# Substitutions in a minibinder against a DUF3168 protein

The target is a DUF3168 domain-containing protein from Burkholderiales.

Target sequence: MSIQNQLFTLLSGGATLAGARIYPLTAPDGVVRPYITYQRIFSNSENVLSGSTNLFNTRMQIDMYALIYFDAISLAAQVDSLMSSWIVQNVSLLSRDFYEDAVKLFRVSVDYSIWH

Starting minibinder: DEERELSLEERLRLFEEGFKTNPKEVLFIAMRAFYKRLRIENLKAVEEWFKKRGSDKEKFFLELLKEIIKERSR

Co-folded model of the target and the binder:
Amino acid sequence: MSIQNQLFTLLSGGATLAGARIYPLTAPDGVVRPYITYQRIFSNSENVLSGSTNLFNTRMQIDMYALIYFDAISLAAQVDSLMSSWIVQNVSLLSRDFYEDAVKLFRVSVDYSIWH
Amino acid sequence: DEERELSLEERLRLFEEGFKTNPKEVLFIAMRAFYKRLRIENLKAVEEWFKKRGSDKEKFFLELLKEIIKERSR
């Protein structure tokens, strides 16, 4: 199972404000809010520091979309809790908050470094 | 493009709007998550922002912020 599929399973099973509305890259038009999207930014093999380990580091962007900013932040808190308790090792790298004019939604965006 | 990154002040004002419509327990969880993800330099700016406002609600946010700064400091 790919790391992307494992992330989907974690997020969709977590009973967050987004429920099962977890989508790769972009959500369908008219999706109920709030919802989550995720996308891989890149992956690296960890063979540079100590030789080949069959270990990968993947940078994953997770975006929380909501009509109200407070709901986007609350959803981000729920995602952080799921990521923190996940058996797959990870750390949040940065967070940026946006308003997306095209869809009239707030977006809280968090990048995670994931070791798998 | 059509996206606009929110300034720190905009985020704080929007977050306070949520406070008016949510119980303190829910707000505490969300505010703690908000503070944990702020850049370190922004935590001081948020501290100054709340100090200037002076209300009981803002004092609550300031107390929580001080705890988070201590947790994130070395």
């Amino acid at each position: 199972m790919s790391i992307q599929n494992q992330l989907f399973t974690l997020l969709s099973g977590g009973a967050t404000l987004a429920g099962a509305r977890i989508y790769p890259l972009t959500a369908p038009d008219g999706v109920v809010r709030p919802y989550i999207t995720y996308q891989r930014i890149f992956s690296n093999s960890e063979n540079v520091l100590s030789g080949s380990t069959n270990l990968f580091n993947t940078r994953m962007q997770i975006d929380m979309y909501a009509l109200i900013y407070f709901d986007a932040i609350s959803l981000a808190a729920q995602v952080d809790s799921l990521m923190s308790s996940w058996i797959v090792q990870n750390v949040s790298l940065l967070s940026r908050d946006f308003y997306e004019d095209a869809v009239k939604l707030f977006r809280v965006s968090v990048d995670y470094s994931i070791w798998h | 493009d059509e996206e606009r990154e929110l300034s720190l002040e905009e985020r704080l004002r929007l977050f306070e709007e949520g406070f008016k419509t949510n119980p303190k327990e829910v707000l505490f969880i969300a505010m703690r998550a908000f503070y944990k993800r702020l850049r370190i330099e922004n935590l001081k700016a948020v501290e100054e922002w709340f100090k200037k406002r002076g209300s009981d609600k803002e004092k609550f946010f300031l107390e929580l912020l001080k705890e988070i700064i201590k947790e994130r400091s070395r």

Every structure and outcome below is a computed prediction, and none has been checked by experiment.

## Step 1: R4G

Arg4, in the binder's short strand, makes a backbone hydrogen bond with target Tyr99. Replacing it with glycine brings a large predicted loss against the parent, meaning the best design so far, here the starting sequence.

The variant cannot be placed reliably on the target. Glycine can form the same backbone bond, but its flexibility may loosen the strand.

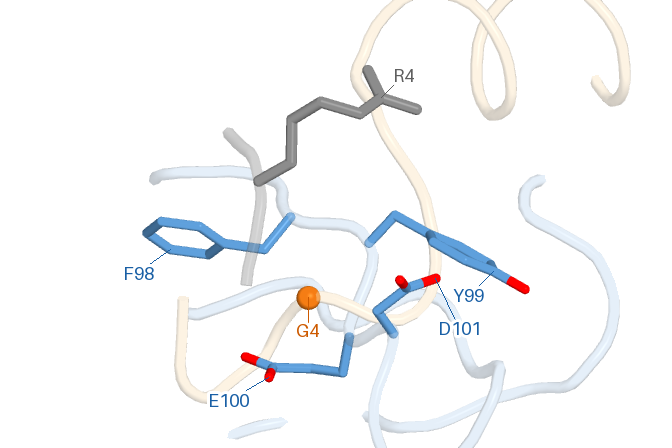
R4G laid onto the parent's pose, with the old side chain in gray, the new residue in orange and target Phe98, Tyr99, Glu100 and Asp101 in blue. The close-ups each come from a single predicted structure, whose polar contacts are dashed; some don't hold up in repeat predictions, and the text doesn't count them.

## Step 2: E3D and A30P

Binder Glu3 lies against target Phe98 and forms a salt bridge with Arg107, close to the like-charged Glu100. Ala30, in the binder's second helix, touches target Phe70. With aspartate and proline in their places, the design comes out far behind in the prediction.

Its binding position is uncertain. Proline may disrupt the helix, though its effect cannot be separated from that of the shorter acid.

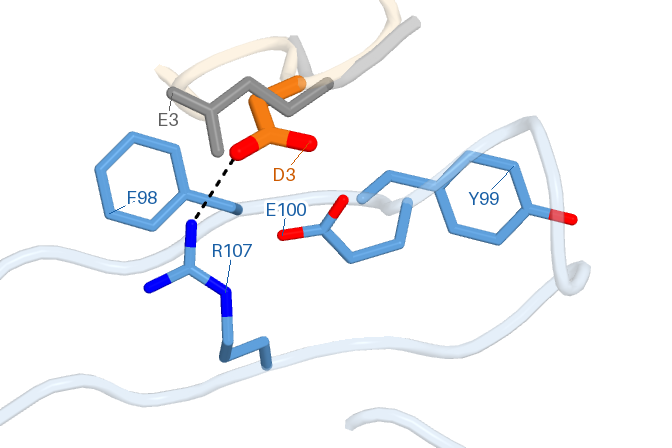
E3D beside target Phe98, Tyr99, Glu100 and Arg107.

## Step 3: F15I and F34K

Phe15, in the binder's first helix, meets target Tyr69, Phe70 and Ile73, and binder Phe34 reaches the same isoleucine from the second helix. Changing them to isoleucine and lysine is predicted to be very harmful.

No dependable complex emerges. One plausible cost is the lysine's charge beside a hydrophobic patch.

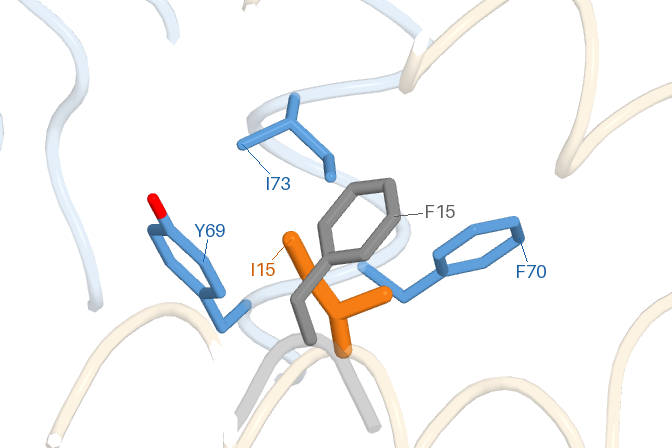
F15I with target Tyr69, Phe70 and Ile73.

## Step 4: V26R and R37F

Both substitutions fall in the binder's second helix, where Val26 rests on target Phe70 and Arg37 on target Ser95. The variant is far inferior by the score.

Its contacts cannot be trusted. Adding a charge near an aromatic ring and a ring near a polar serine could be a mismatch at either site.

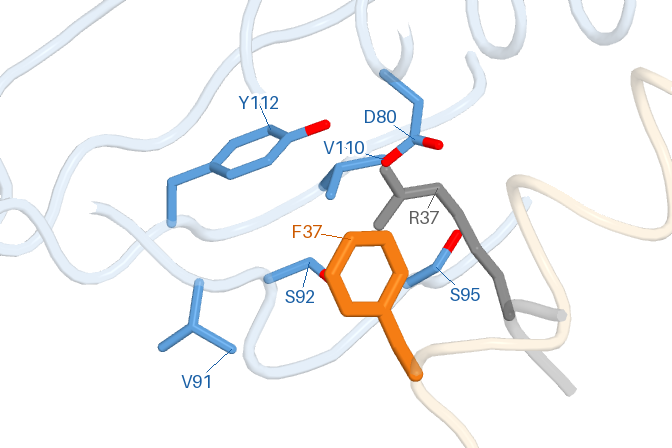
R37F overlaid on the parent's pose, near target Asp80, Ser92, Ser95, Val110 and Tyr112.

## Step 5: E3Q and L6A

Glutamine neutralizes binder Glu3, the partner of target Arg107. Alanine shortens binder Leu6, a loop residue nestled among target Tyr69, Asp97, Phe98 and Phe106, with a backbone hydrogen bond to Asp97. The result is expected to be a much weaker binder.

The prediction settles on no clear arrangement. Removing most of a well-packed leucine is the likelier cause, although it is not tested alone.

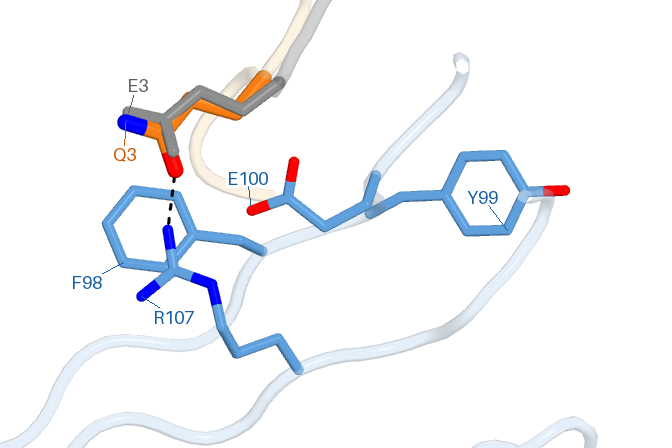
E3Q next to target Phe98, Glu100 and Arg107.

## Step 6: L6V, F15Y and R37N

Binder Leu6, between target Tyr69 and the strand carrying Asp97, becomes valine. Binder Phe15 gains a hydroxyl near target Phe70 and Ile73, and binder Arg37, on target Ser95, becomes asparagine. Together they give a large predicted loss.

With no reliable geometry, the cause stays open. Valine, like alanine, may be too short to fill the leucine's space.

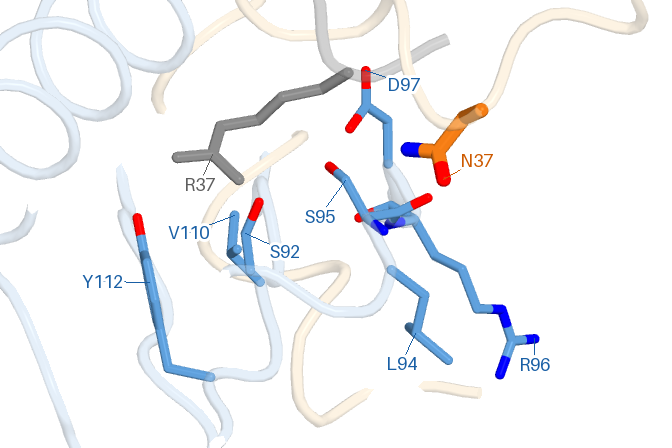
R37N placed on the parent's pose, with target Ser92, Ser95, Arg96 and Asp97.

## Step 7: R4E, F15L and F34I

This step reverses the charge of binder Arg4, which pairs with the backbone of target Tyr99. It also makes binder Phe15 and Phe34, both touching target Ile73, aliphatic. In the prediction, the variant finishes far behind.

How it would dock is unclear. Glutamate might be repelled by the target's Glu100 and Asp101, and losing both rings might leave a gap.

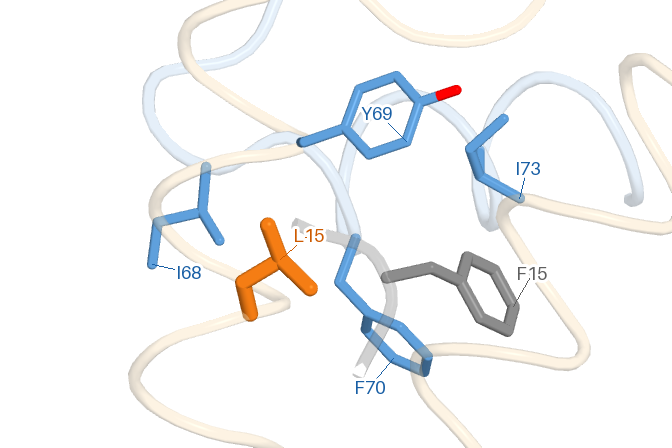
F15L superimposed on the parent's pose, beside target Ile68, Tyr69, Phe70 and Ile73.

## Step 8: F34L and R37E

Leucine replaces binder Phe34, on target Ile73, and glutamate replaces binder Arg37, on target Ser95. The pair is inferior by the score, though less severely than the earlier variants.

The placement is again unreliable. Leucine may preserve some hydrophobic packing, while glutamate may sit poorly near target Asp97.

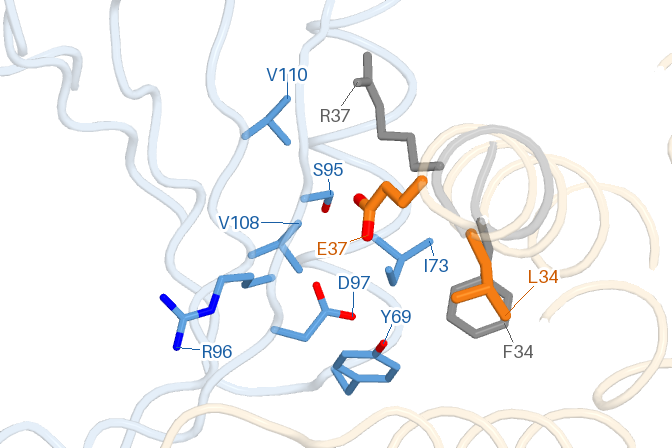
R37E and F34L on the parent's pose, near target Tyr69, Ile73, Ser95 and Asp97.

## Step 9: A30E and F34R

Binder Ala30 and Phe34, which contact target Phe70 and Ile73 respectively, become glutamate and arginine. A much weaker binder is expected.

There is no credible bound structure to inspect. Both charges would face a largely nonpolar surface, where shedding their water is probably costly.

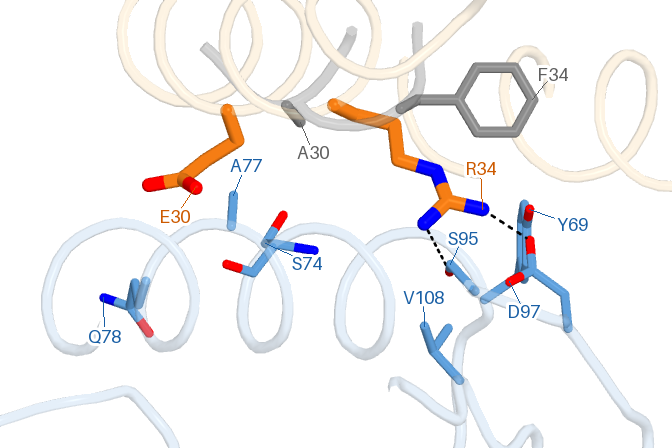
F34R and A30E among target Tyr69, Ser74, Ala77, Ser95 and Asp97.

## Step 10: R11Y, N22F and A30S

Arg11, in the binder's first helix, leans on target Tyr69 and forms a salt bridge with Asp97. The binder's loop residue Asn22 and helical Ala30 both touch target Phe70. Substituting tyrosine, phenylalanine and serine is predicted to be harmful, so the starting design remains the parent.

The modelled complex is too uncertain to show which substitution is responsible.

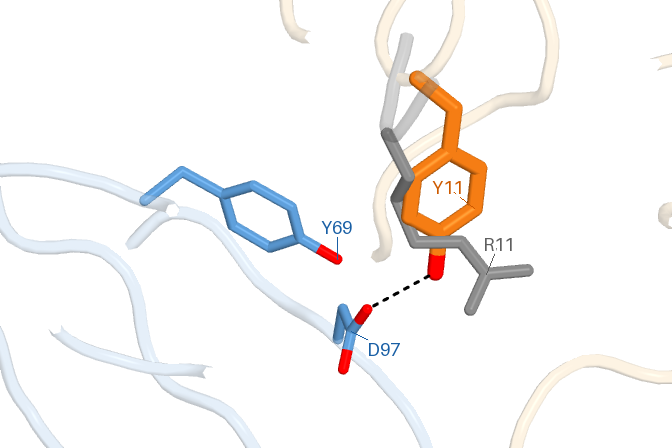
R11Y with target Tyr69 and Asp97.

## Step 11: D1N and F19I

Neither Asp1, at the binder's N-terminus, nor Phe19, in its first helix, has a steady contact with the target. With asparagine and isoleucine there, the design comes out ahead in the prediction and becomes the parent.

Asn1 just brushes target Asp101, Ile19 grazes target Phe70, and binder Phe34 gains contact with target Tyr69. Removing a negative charge near Asp101 may help, as may repacking of the helices, but these small changes do not settle the cause.

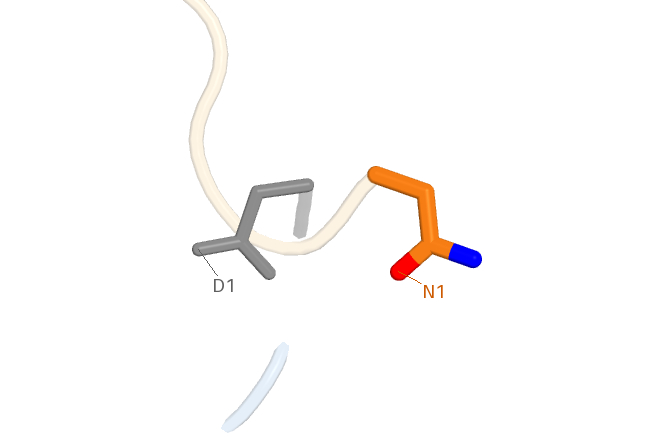
D1N, with no target residue near enough to be drawn.

## Step 12: A33W

Ala33, in the binder's second helix, touches only target Ala77. Exchanging its methyl group for the large side chain of tryptophan yields a predicted gain, and the substitution is carried forward.

Trp33 spreads across Ile73, Ala76, Ala77 and Asp80 on the target's helix and reaches Val110 in its sheet, while binder Phe34 loses contact with Ile73. Because the substitution comes alone, it earns the credit. The target's small alanines probably leave room for the ring to cover nonpolar surface that a methyl cannot reach.

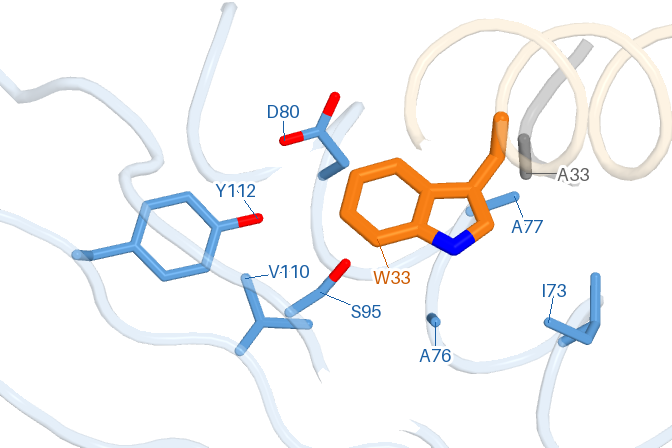
A33W against target Ile73, Ala76, Ala77, Asp80 and Val110.

## Step 13: E3K, F15I and N22K

Lysines replace binder Glu3, which sits by target Phe98, Glu100 and Arg107, and binder Asn22, on target Phe70. Isoleucine replaces binder Phe15 against target Tyr69, Phe70 and Ile73. The combination is superior by the score and takes over as parent.

Lys3 lies along target Phe98 and Glu100, although it now faces a like charge in Arg107. Lys22 forms a salt bridge with target Asp71, and Ile15 keeps the phenylalanine's partners. Binder Ala30 adds contacts with target Ile73 and Ser74, while binder Val26 eases off target Phe70 and binder Lys36 loses a salt bridge with target Asp80.

The lysines may suit the nearby acids, but no substitution is isolated. Since F15I is tolerated here, F34K looks the likelier problem in step 3, albeit in a different parent.

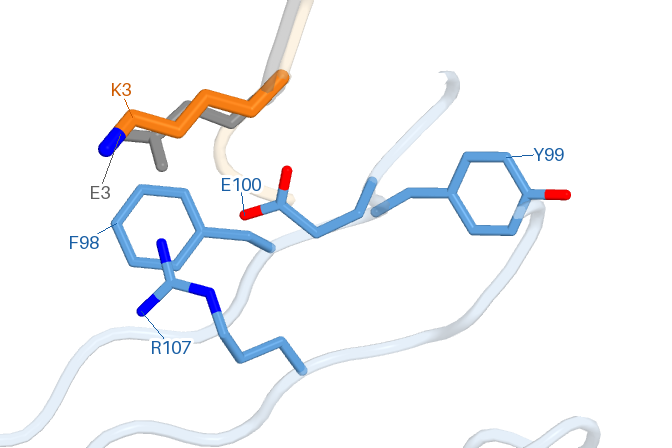
E3K beside target Phe98, Tyr99, Glu100 and Arg107.

## Step 14: E2A and L14I

Binder Glu2 makes a backbone hydrogen bond with target Asp101, and Leu14, in the binder's first helix, sits against target Tyr69 and Phe106. Moving to alanine and isoleucine produces a predicted loss, and neither is kept.

Ile14 retains the same neighbors, but Ala2 only skims Asp101 and the hydrogen bond is gone. The binder's terminus may fray, or the beta-branched isoleucine may fit the helix less well.

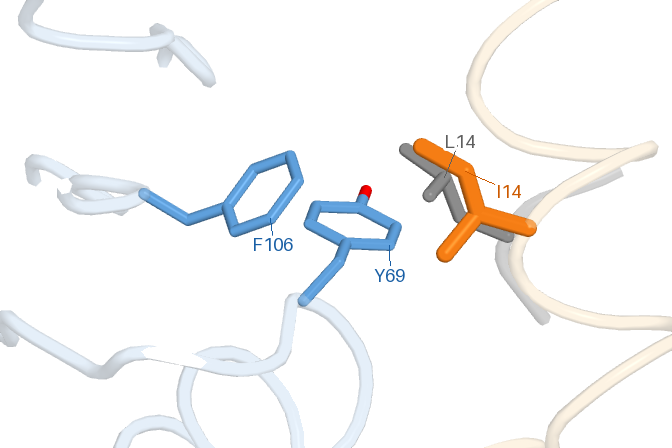
L14I with target Tyr69 and Phe106.

## Step 15: V26N and I29A

In the binder's second helix, Val26 has marginal contact with target Phe70 and Ser74, as Ile29 does with target Ala77. Asparagine and alanine at these positions are predicted to be helpful, and both enter the parent.

The new residues remain just as peripheral, while binder Phe34 regains target Ile73. Trimming hydrophobic bulk at the rim may let the helix settle, though the direct contacts explain little.

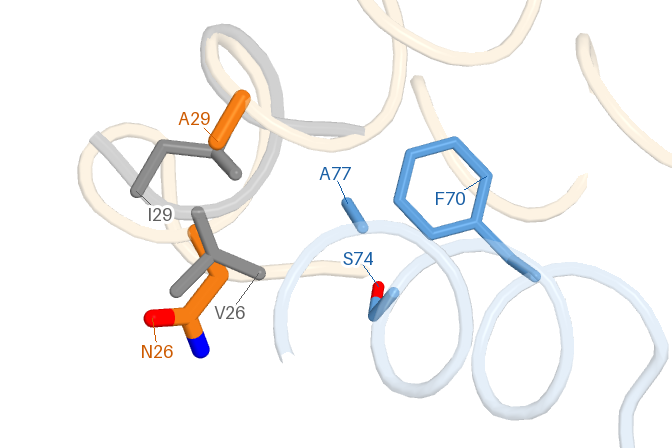
V26N and I29A near target Phe70, Ser74 and Ala77.

## Step 16: R4N and N26T

Binder Arg4, bonded through its backbone to target Tyr99, becomes asparagine, and binder Asn26, at the fringe of target Phe70 and Ser74, becomes threonine. The variant comes out about level in the prediction, so the parent stays.

Asn4 preserves the backbone bond, touches target Phe98 and hydrogen bonds to Glu100, while Thr26 has no steady partner. Binder Glu2 loses its bond to target Asp101, and binder Lys3 moves away from target Glu100 and Arg107. These changes may cancel, and arginine itself appears dispensable at position 4.

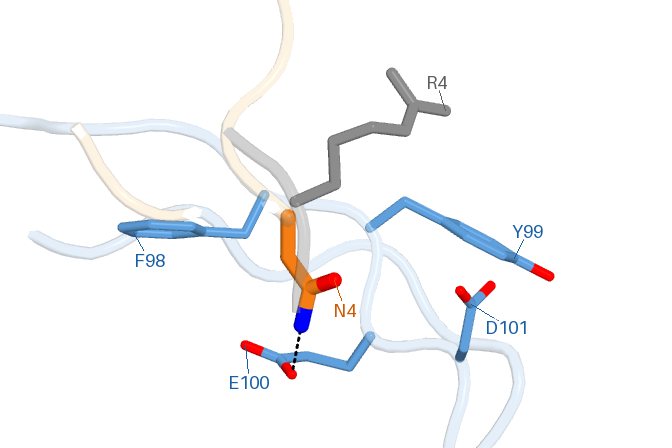
R4N alongside target Phe98, Tyr99, Glu100 and Asp101.

## Step 17: E2N, R11Q and G54D

Binder Glu2 bonds to the backbone of target Asp101. Binder Arg11 has a hydrogen bond to target Tyr69 and a salt bridge with Asp97, while Gly54, in a binder loop, has no lasting target contact. With asparagine, glutamine and aspartate respectively, the design is expected to be a stronger binder and becomes the parent.

Asn2 keeps the backbone bond. Gln11 still lies against Tyr69 and Asp97, but without either polar link. Binder Glu5 also loses packing against target Arg96, and binder Arg37 loses a hydrogen bond to target Ser92. The contacts therefore do not account for the gain.

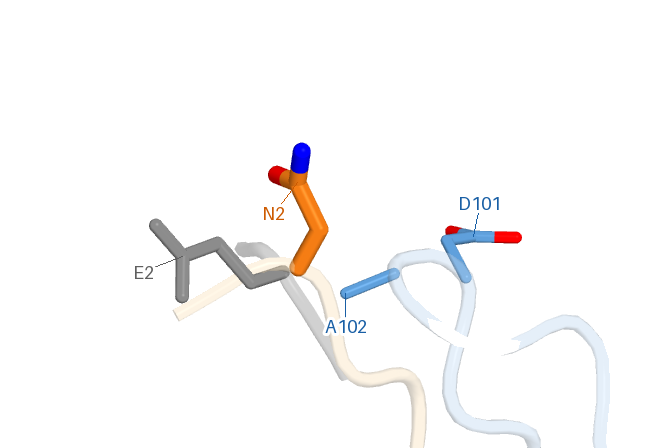
E2N with target Asp101 and Ala102.

## Step 18: L27F

Leu27, in the binder's second helix, rests against target Phe70. Phenylalanine here is inferior by the score, so leucine is retained.

Phe27 touches the same target ring. Binder Gln11 even gains a hydrogen bond to target Tyr69, and binder Ile15 and Ile19 gain packing on target Ile73 and Phe70 respectively. These additions leave the loss unexplained, although the larger ring might strain the binder's own packing.

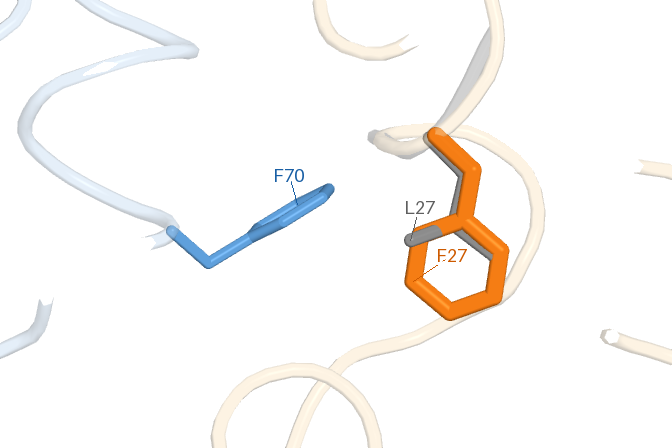
L27F next to target Phe70.

## The resulting design

The best design overall comes from step 17 and is far ahead of the start in the prediction, with a confidently modelled interface. It carries D1N, E2N, E3K, R11Q, F15I, F19I, N22K, V26N, I29A, A33W and G54D.

Final sequence: NNKRELSLEEQLRLIEEGIKTKPKENLFAAMRWFYKRLRIENLKAVEEWFKKRDSDKEKFFLELLKEIIKERSR

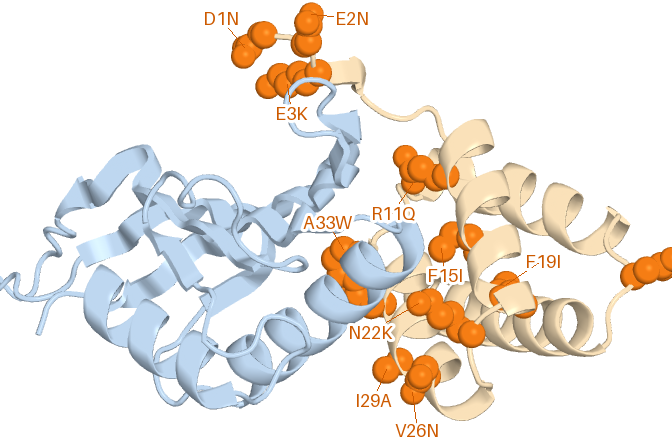
The final complex, with the target in pale blue, the binder in pale orange and side chains that differ from the start as orange spheres.

## What this target wants from a binder

The predictions favor hydrophobic cover for the target's Tyr69, Phe70 and Ile73, supplied by binder Leu6, Leu14, Ile15, Leu27, Ala30, Met31 and Phe34. The clearest single gain is tryptophan at binder position 33, which in the final model spans from the target's helix to its Val108 and Val110. The value of a large ring depends on the site, since leucine is preferred to phenylalanine at position 27.

They also favor pairing with the target's strand, through backbone hydrogen bonds from binder positions 2, 4 and 6 to target Asp101, Tyr99 and Asp97. Glutamate or asparagine maintains this at position 2, and arginine or asparagine at position 4. Around the rim, the preferred design has lysines at 3 and 22, near target Glu100 and Asp71, and neutral polar residues at 1, 11 and 26, though all of these arrived with other substitutions.

The predictions argue directly against glycine at binder position 4. With less certainty, because the substitutions came in groups, they also disfavor shortening Leu6, placing proline at 30, putting a charge at 30 or 34, and replacing Phe34 or Arg37.